Researcher: The target is RelE, the toxin of a bacterial addiction module, and the binder is an antibody Fv, numbered sequentially along each chain.

Target sequence: MKYEIIITEPFGRKLKKLRKKYPNIKNDLSELLSDMESSGVSGVPIPGLYNKVFKIRAASSDMKRGKSGGYRVVCYADDKNCDIYLLTLYAKTKNENIPVRDIQAVLKELGLNIPDD

Starting VH and VL: VH: EVQLQESGPSLVKPSQTLSLTCSVTGDSVTRGYWSWIRKFPGNKLEYMGYIDSEGDTFYHPSLKSRISITRDTSKNQYYLQLNSVTTEDTATYYCARGRLYYWGQGTSVTVSS VL: DIVLTQSPATLSVTPGDSVSLSCRASQSIDFQLHWYQQKSHESPRLLIKYAFLRSSGIPSRFSGSGSGTDFTLSINSVETEDFGMYFCQQVHTELFTFGGGTKLEIK

This is the structural model for those sequences.
């Protein structure tokens, strides 16, 4: 089943910022995005977001030291409509986790609801 | 692989209803978005609307009073109905999957007396 | 409505030339732009998604760039099968709109 990737405005802002430091970031993300379109999200669910929001790792050709860094893509999956919304993006050079409150703020900005249980 | 095929009349008289069928293989119409687009003489493309996985629709505002998009999940088909057509509705009509990743072959429709 | 203005309307080139096609949006649409190729008597073929992401099976001579309001489709070393119409499409809003097209033709 094919999914559509939706690059959201918050994600786009992060991409523009990171591209200044990591010029190959668009190429580095391309394989990940193509895989998600073909197979859906295979990342780690973020706790407290009801299996709708995932963190996925992408290698960076620009981050030569360690290679354990890379990028983290946070996305929201709408399996019924086969949409994957890219919410935010960050370089894993120092910070390991993005606060759930920051993700919730992005979801609110986009009008994406997390179902209450 | 998703495949879409349009079918329907090639000639419709003014004031009548244009009815087109999109037959889908390789995916289920119960998932994703299913769209109609038309290309006018002169190469102008117009997005007409979609039906989503829950059966909810979105229509181009200029068409909202006369367009209907529906589906039959048992046949894996979805449909375009455009009421009260005029010669200005003469176009090639395409069905498409999602935000236009996959297009059908297109079907030419002429509205003429 | 978001208006997309494509330029030039027609681009005449010789196979082997490298070309750039422009699409300008009436307001910022971030990366929310797709590029299509349509040859005579064929349906549109998706080339580039979200300004920069090449669609599956599209040759590497096609590339996209830009964000915000100004977008470019580049074709490095045009081949004879590349002649035809090129359209941009915005997907920033649910009311998708298309540019008027650029015809790429043999000189």
């Amino acid at each position: 089943m094919k999914y559509e990737i939706i690059i959201t405005e918050p994600f786009g802002r992060k991409l523009k910022k990171l591209r200044k430091k990591y010029p190959n970031i668009k190429n580095d993300l391309s394989e990940l995005l193509s895989d998600m379109e073909s197979s859906g999200v295979s990342g780690v669910p973020i706790p407290g977001l009801y299996n709708k929001v995932f963190k996925i790792r992408a290698a960076s050709s620009d981050m030569k030291r360690g290679k354990s860094g890379g990028y983290r893509v946070v996305c929201y999956a709408d399996d019924k409509n086969c949409d994957i919304y890219l919410l935010t993006l960050y370089a894993k050079t120092k910070n390991e986790n993005i606060p759930v409150r920051d993700i919730q703020a992005v979801l609110k900005e986009l009008g994406l609801n997390i179902p209450d249980d | 692989e998703v495949q879409l095929q349009e079918s329907g009349p090639s000639l419709v008289k003014p004031s009548q209803t244009l009815s087109l069928t999109c037959s889908v293989t390789g995916d289920s119409v119960t998932r994703g978005y299913w769209s109609w687009i038309r290309k006018f003489p002169g190469n102008k493309l117009e997005y007409m609307g979609y039906i989503d996985s829950e059966g909810d629709t979105f229509y181009h505002p200029s068409l909202k009073s006369r367009i209907s998009i529906t589906r039959d999940t048992s046949k894996n088909q979805y449909y375009l109905q455009l009421n009260s057509v005029t010669t200005e509705d003469t176009a090639t009509y395409y069905c498409a999957r999602g935000r236009l990743y996959y297009w059908g072959q297109g079907t030419s429709v002429t509205v003429s007396s | 409505d978001i208006v997309l203005t494509q330029s030039p309307a027609t681009l005449s080139v010789t196979p082997g030339d490298s070309v750039s096609l422009s699409c300008r949006a009436s307001q910022s649409i971030d990366f929310q732009l797709h590029w299509y190729q349509q040859k005579s008597h064929e349906s549109p073929r998706l080339l580039i998604k979200y300004a920069f992401l090449r669609s599956s099976g599209i040759p590497s001579r096609f590339s996209g760039s830009g964000s915000g309001t100004d977008f470019t489709l580049s074709i490095n070393s045009v081949e004879t099968e590349d002649f035809g119409m090129y359209f941009c499409q915005q997907v920033h809003t649910e009311l998708f709109t298309f540019g008027g097209g650029t015809k790429l033709e043999i000189k």

What does the site look like?

Modeller: It spans a target strand from Glu4 to Ile7, helical surface including Leu15, Lys16, Lys26 and Glu37, and a loop at Lys80 leading into a strand with Asp83. All structures here are modelled, and every binding effect is a prediction drawn from them, not a measurement.

Researcher: The starting design is our parent sequence. Would VL Q32E hurt its grip?

Modeller: Yes, it is predicted to weaken binding. Gln32 in CDR-L1 hydrogen-bonds to the backbone of target Ile7, whereas glutamate only grazes that residue. Glutamate lacks the amide's hydrogen-bond donor, which probably explains the loss.

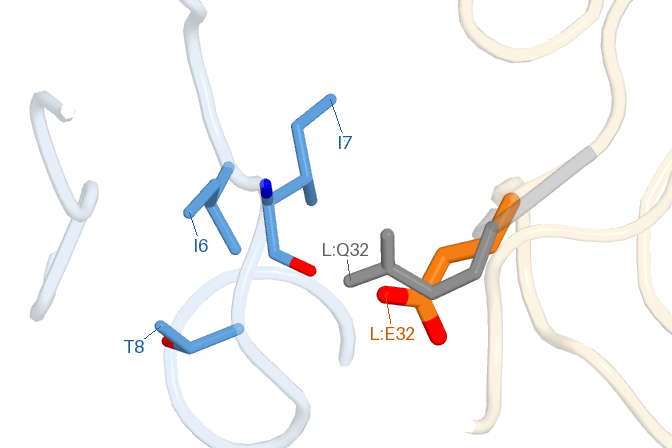
VL Q32E near target Ile6, Ile7 and Thr8, with the old side chain gray, the new one orange and the target blue. The close-ups each come from a single predicted structure, whose polar contacts are dashed; the discussion ignores those that don't recur across predictions.

Researcher: How does VH L100N with VL L53Q affect complex formation?

Modeller: It is predicted to be disfavoured. Leu100 in CDR-H3 only brushes target Glu4, and asparagine finds no stable partner. In CDR-L2, Leu53 rests against target Ser30 and Leu33, while glutamine keeps only Leu33. Poorer hydrophobic packing is plausible, but neither edit can be blamed individually.

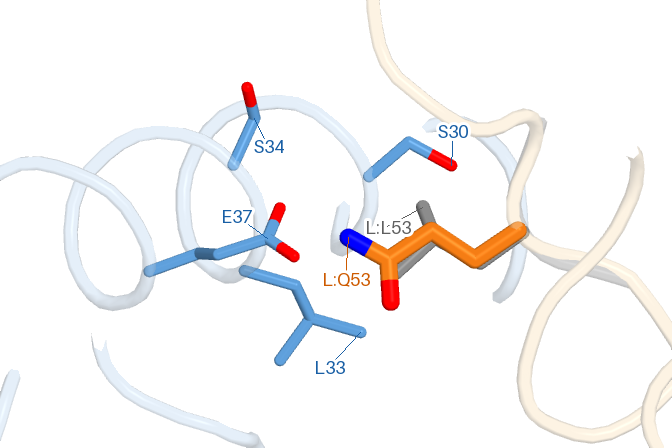
VL L53Q near target Ser30, Leu33 and Glu37.

Researcher: What happens if we go with VL F31Y?

Modeller: Predicted binding is roughly unchanged, so the parent sequence stays. Phe31 in CDR-L1 lies against target Ile7, Gly12, Leu15 and Lys16, while tyrosine retains only Gly12. The contacts don't explain why that costs so little.

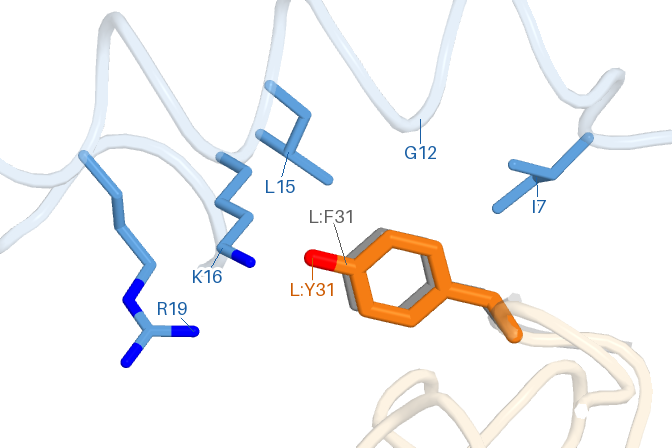
VL F31Y near target Gly12, Leu15 and Lys16.

Researcher: Could VL K49R cost some grip?

Modeller: No, the modelled grip stays about as before. This framework lysine forms a salt bridge with target Glu37, and arginine does the same. Either positive side chain seems to serve, and lysine is retained.

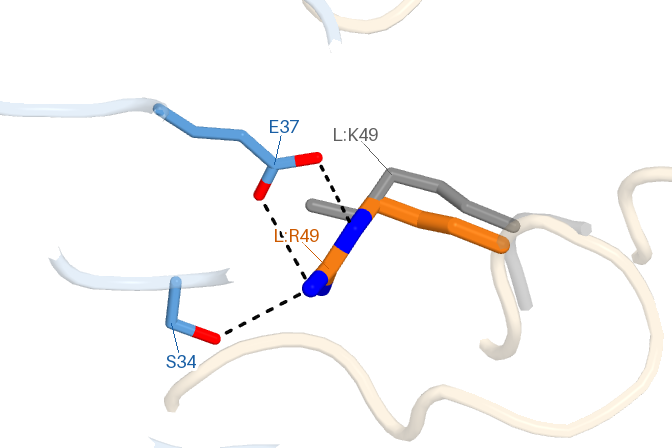
VL K49R near target Ser34 and Glu37.

Researcher: Claim: the VH R97G/R99H candidate binds better than the parent sequence. Do you agree?

Modeller: No, it is predicted to bind far worse. In CDR-H3, Arg97 hydrogen-bonds to the backbone of target Lys2, and Arg99 forms salt bridges with target Glu4 and Asp83. The candidate has no reliable docking position, so its contacts are unknown. Removing both charges beside an acidic patch is a likely cause.

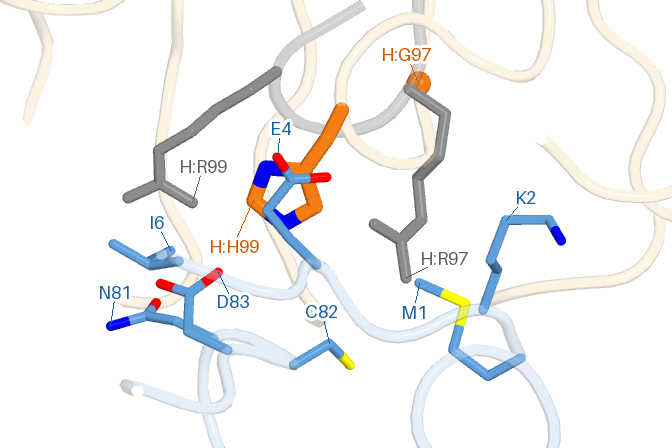
VH R97G/R99H near target Lys2, Glu4 and Asp83.

Researcher: Would VH G32A hurt binding?

Modeller: No, it is predicted to improve it, and this becomes the parent sequence. Alanine keeps this CDR-H1 position's backbone hydrogen bond with target Lys80 and adds packing against target Cys82. Its methyl group may fill a small gap or steady the loop. VH Arg97 also gains a salt bridge to target Glu4.

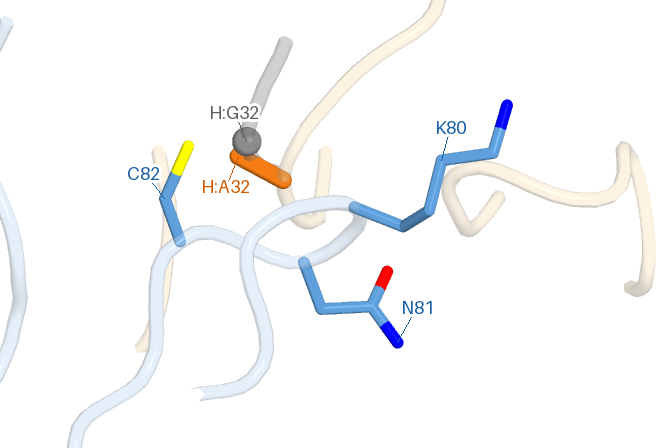
VH G32A near target Lys80, Asn81 and Cys82.

Researcher: On that background, what does VL F31Y do to complex formation?

Modeller: It is predicted to leave it essentially unaffected, and is not kept. The ring still covers target Gly12 and Leu15 but trades Lys16 for Ile7, while VL Asp30 loses a salt bridge to target Lys16. The added hydroxyl brings no evident benefit.

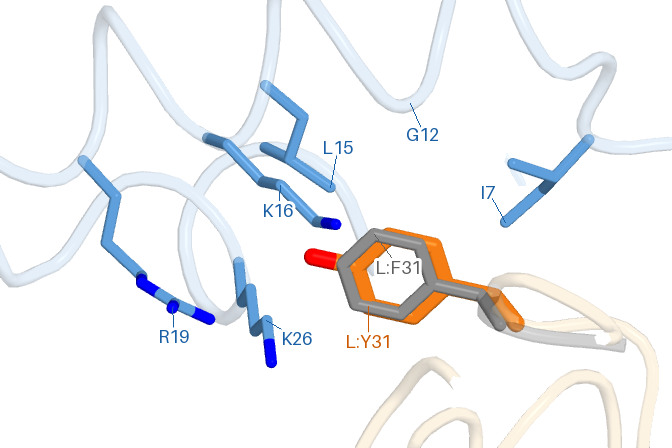
VL F31Y near target Ile7, Gly12, Leu15 and Lys16.

Researcher: What happens with VH R99V?

Modeller: Predicted binding gets much weaker. Besides its salt bridges, Arg99 lies against target Ile6 and hydrogen-bonds to Glu4 through its own backbone. With valine, the complex cannot be modelled with confidence. A short, neutral side chain presumably cannot serve this acidic patch.

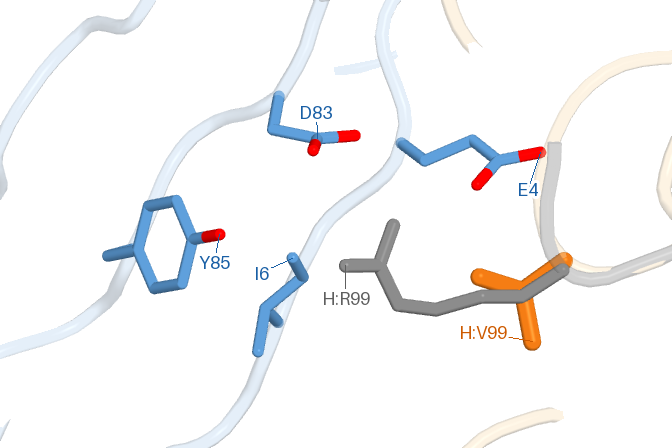
VH R99V near target Glu4, Ile6 and Asp83.

Researcher: Could VH R99Y cost some grip?

Modeller: Yes, the predicted grip loosens greatly. Tyrosine preserves the backbone bond to target Glu4 and the packing on Ile6, but neither salt bridge. Bulk apparently cannot substitute for charge pairing.

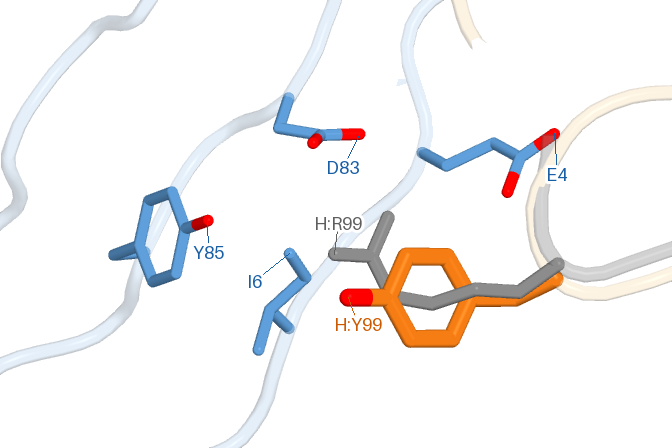
VH R99Y near target Glu4, Ile6 and Asp83.

Researcher: Claim: VH T30K/R99Y beats the parent sequence. Agree or disagree?

Modeller: Disagree; predicted binding is far worse. Thr30 in CDR-H1 only skims target Lys80, and lysine makes no lasting contact. Tyr99 again lacks the salt bridges, and a positive charge added elsewhere does not make up for it.

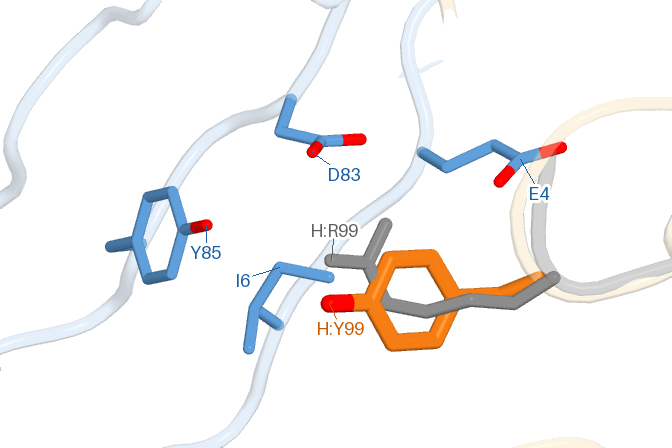
VH R99Y near target Glu4, Asp83 and Tyr85.

Researcher: Would VH Y33R weaken the hold on the target?

Modeller: No, it is expected to strengthen it, so Arg33 joins Ala32 in the parent sequence. Tyr33 in CDR-H1 packs against target Asn81, whereas arginine only lightly touches Asn81, Asp83 and Tyr85. Those contacts don't explain the gain, though longer-range attraction to Asp83 might contribute.

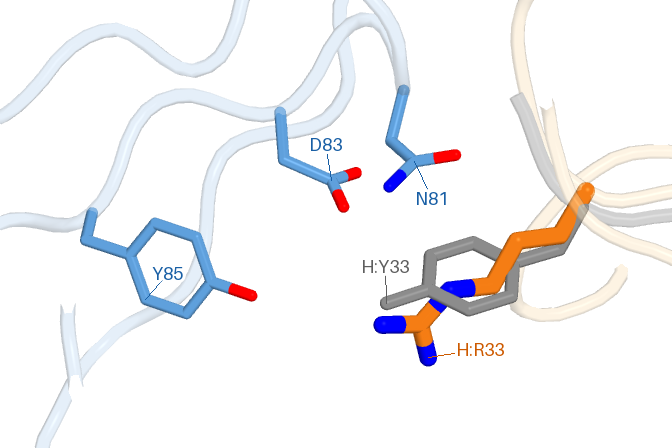
VH Y33R near target Asn81, Asp83 and Tyr85.

Researcher: What is the outlook for complex formation with VH R97Q?

Modeller: It is predicted to be disfavoured. Glutamine merely brushes target Met1, giving up arginine's bond to the Lys2 backbone and its salt bridge with Glu4. VH Tyr102 picks up a hydrogen bond to target Lys2, but that seems not to replace arginine's reach and charge.

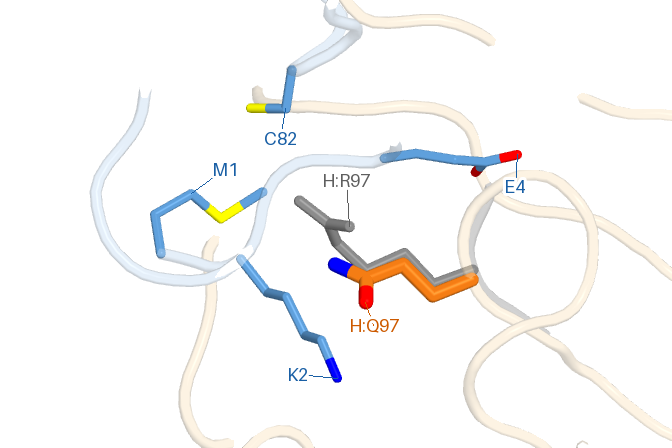
VH R97Q near target Met1, Lys2 and Glu4.

Researcher: And if we go with VL F31H?

Modeller: Modelled binding gets weaker. Phenylalanine covers target Gly12, Leu15 and Lys16, while histidine makes only glancing contact with Ile7 and Gly12. Since tyrosine is tolerated, this helix face probably prefers a larger, more hydrophobic ring.

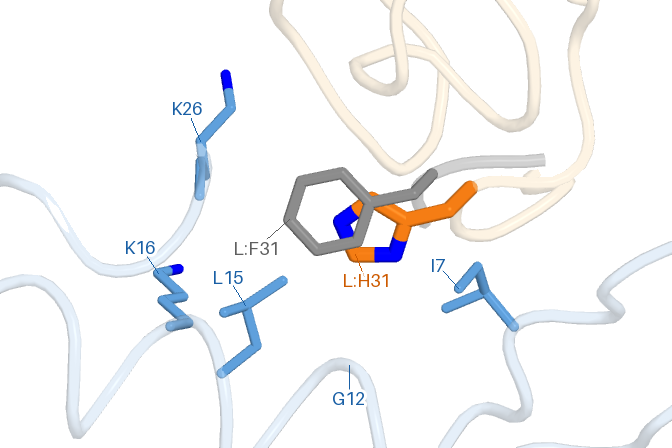
VL F31H near target Ile7, Gly12 and Leu15.

Researcher: Could VL F31Y/F52W loosen the grip?

Modeller: No, the predicted grip tightens, and both edits enter the parent sequence. In CDR-L2, Trp52 keeps phenylalanine's packing on target Ile7, Leu15 and Lys26, and adds hydrogen bonds to Ser30 and the Lys26 backbone. Tyr31 extends its packing to target Lys26. The indole, which can both pack and donate a hydrogen bond, is an appealing explanation, but no candidate isolates F52W and the rings may cooperate.

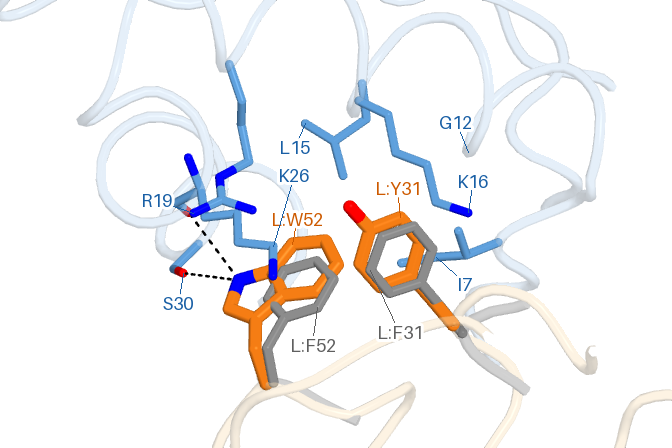
VL F31Y/F52W near target Leu15, Lys26 and Ser30.

Researcher: Claim: VH Y101M makes a better binder. Your view?

Modeller: I disagree; it is predicted to bind worse. Tyr101 in CDR-H3 rests on target Glu4 and hydrogen-bonds to Glu37. Methionine keeps only the packing, which suggests the hydroxyl matters. VL Asp30 and Tyr31 also lose contact with target Lys16.

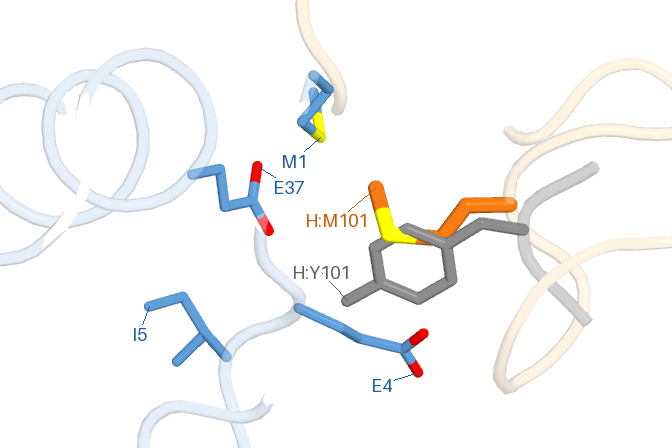
VH Y101M near target Glu4 and Glu37.

Researcher: Would VH R99K hurt the grip?

Modeller: Yes, predicted binding weakens, though less than with valine or tyrosine. Lysine keeps the backbone bond to target Glu4 and the Ile6 packing, but forms neither salt bridge. Charge probably helps, yet spanning Glu4 and Asp83 seems to need arginine's longer reach and broad guanidinium group.

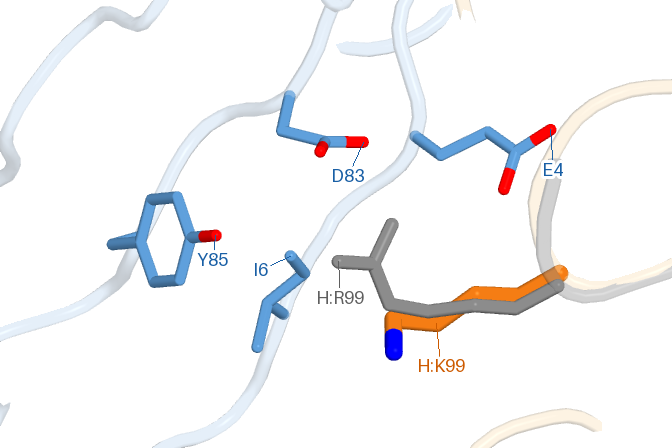
VH R99K near target Glu4, Ile6 and Asp83.

Researcher: How does complex formation fare with VL W52Q?

Modeller: It is predicted to be strongly disfavoured. Glutamine still touches and hydrogen-bonds to target Lys26, but loses Ile7, Leu15 and Ser30. Neighbouring VL Tyr31 also leaves target Leu15. Hydrogen bonding apparently cannot replace a ring covering this hydrophobic patch.

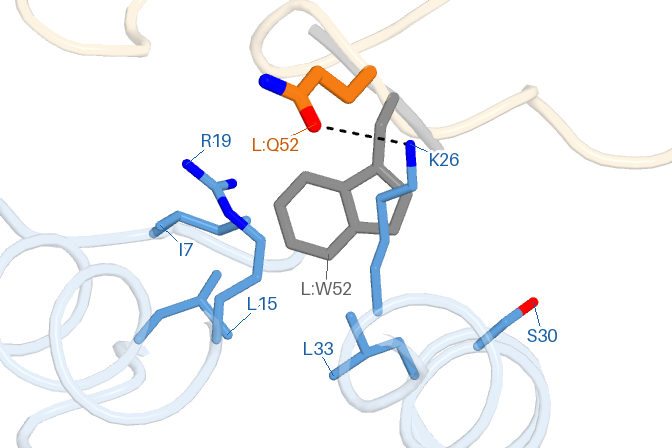
VL W52Q near target Ile7, Leu15, Lys26 and Ser30.

Researcher: What happens with VH Y101K and VL D30Y together?

Modeller: Binding is expected to get weaker. VH Lys101 hardly reaches target Glu4 and loses the bond to Glu37, despite its complementary charge. In CDR-L1, Tyr30 keeps aspartate's packing on target Glu9 but drops the salt bridge to Lys16. Either loss could contribute.

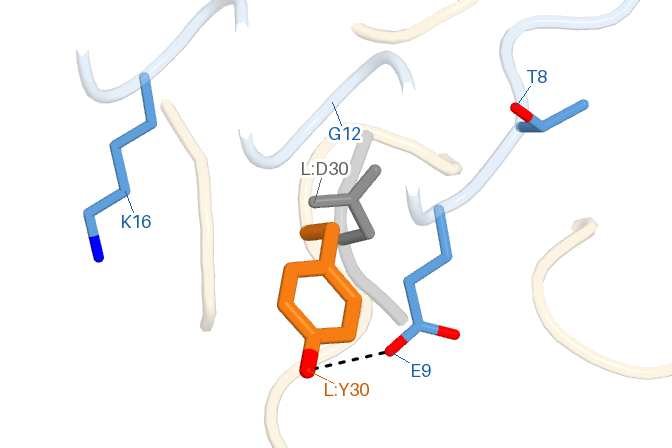
VL D30Y near target Glu9 and Lys16.

Researcher: Which design comes out best overall?

Modeller: The one carrying VH G32A/Y33R and VL F31Y/F52W. It is predicted to bind far better than the start, with a confidently modelled interface.

Its sequence is: VH: EVQLQESGPSLVKPSQTLSLTCSVTGDSVTRARWSWIRKFPGNKLEYMGYIDSEGDTFYHPSLKSRISITRDTSKNQYYLQLNSVTTEDTATYYCARGRLYYWGQGTSVTVSS VL: DIVLTQSPATLSVTPGDSVSLSCRASQSIDYQLHWYQQKSHESPRLLIKYAWLRSSGIPSRFSGSGSGTDFTLSINSVETEDFGMYFCQQVHTELFTFGGGTKLEIK

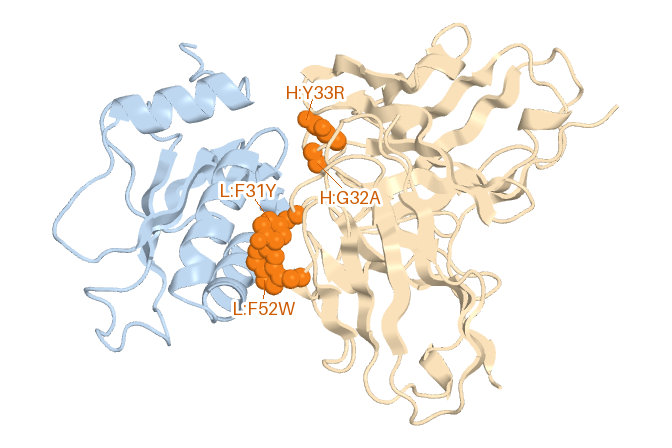
The whole final complex, with the target pale blue, the binder pale orange and side chains that differ from the start as orange spheres.

Researcher: So what does this target want from a binder?

Modeller: The predictions favour arginine at VH 99, bridging target Glu4 and Asp83, and at VH 97, reaching the Lys2 backbone. They also favour alanine at VH 32 beside the target's Lys80 loop, arginine at VH 33 for less clear reasons, and tyrosine at VH 101 bonding to target Glu37. That glutamate accepts either lysine or arginine from VL 49.

Around target Ile7, Leu15 and Lys26, they favour large aromatic rings, best as VL Tyr31 with Trp52, alongside VL Gln32 bonding to the target backbone. They argue against replacing either CDR-H3 arginine, even with lysine at VH 99, against trading those VL rings for smaller polar side chains, and against putting an acid in place of VL Gln32.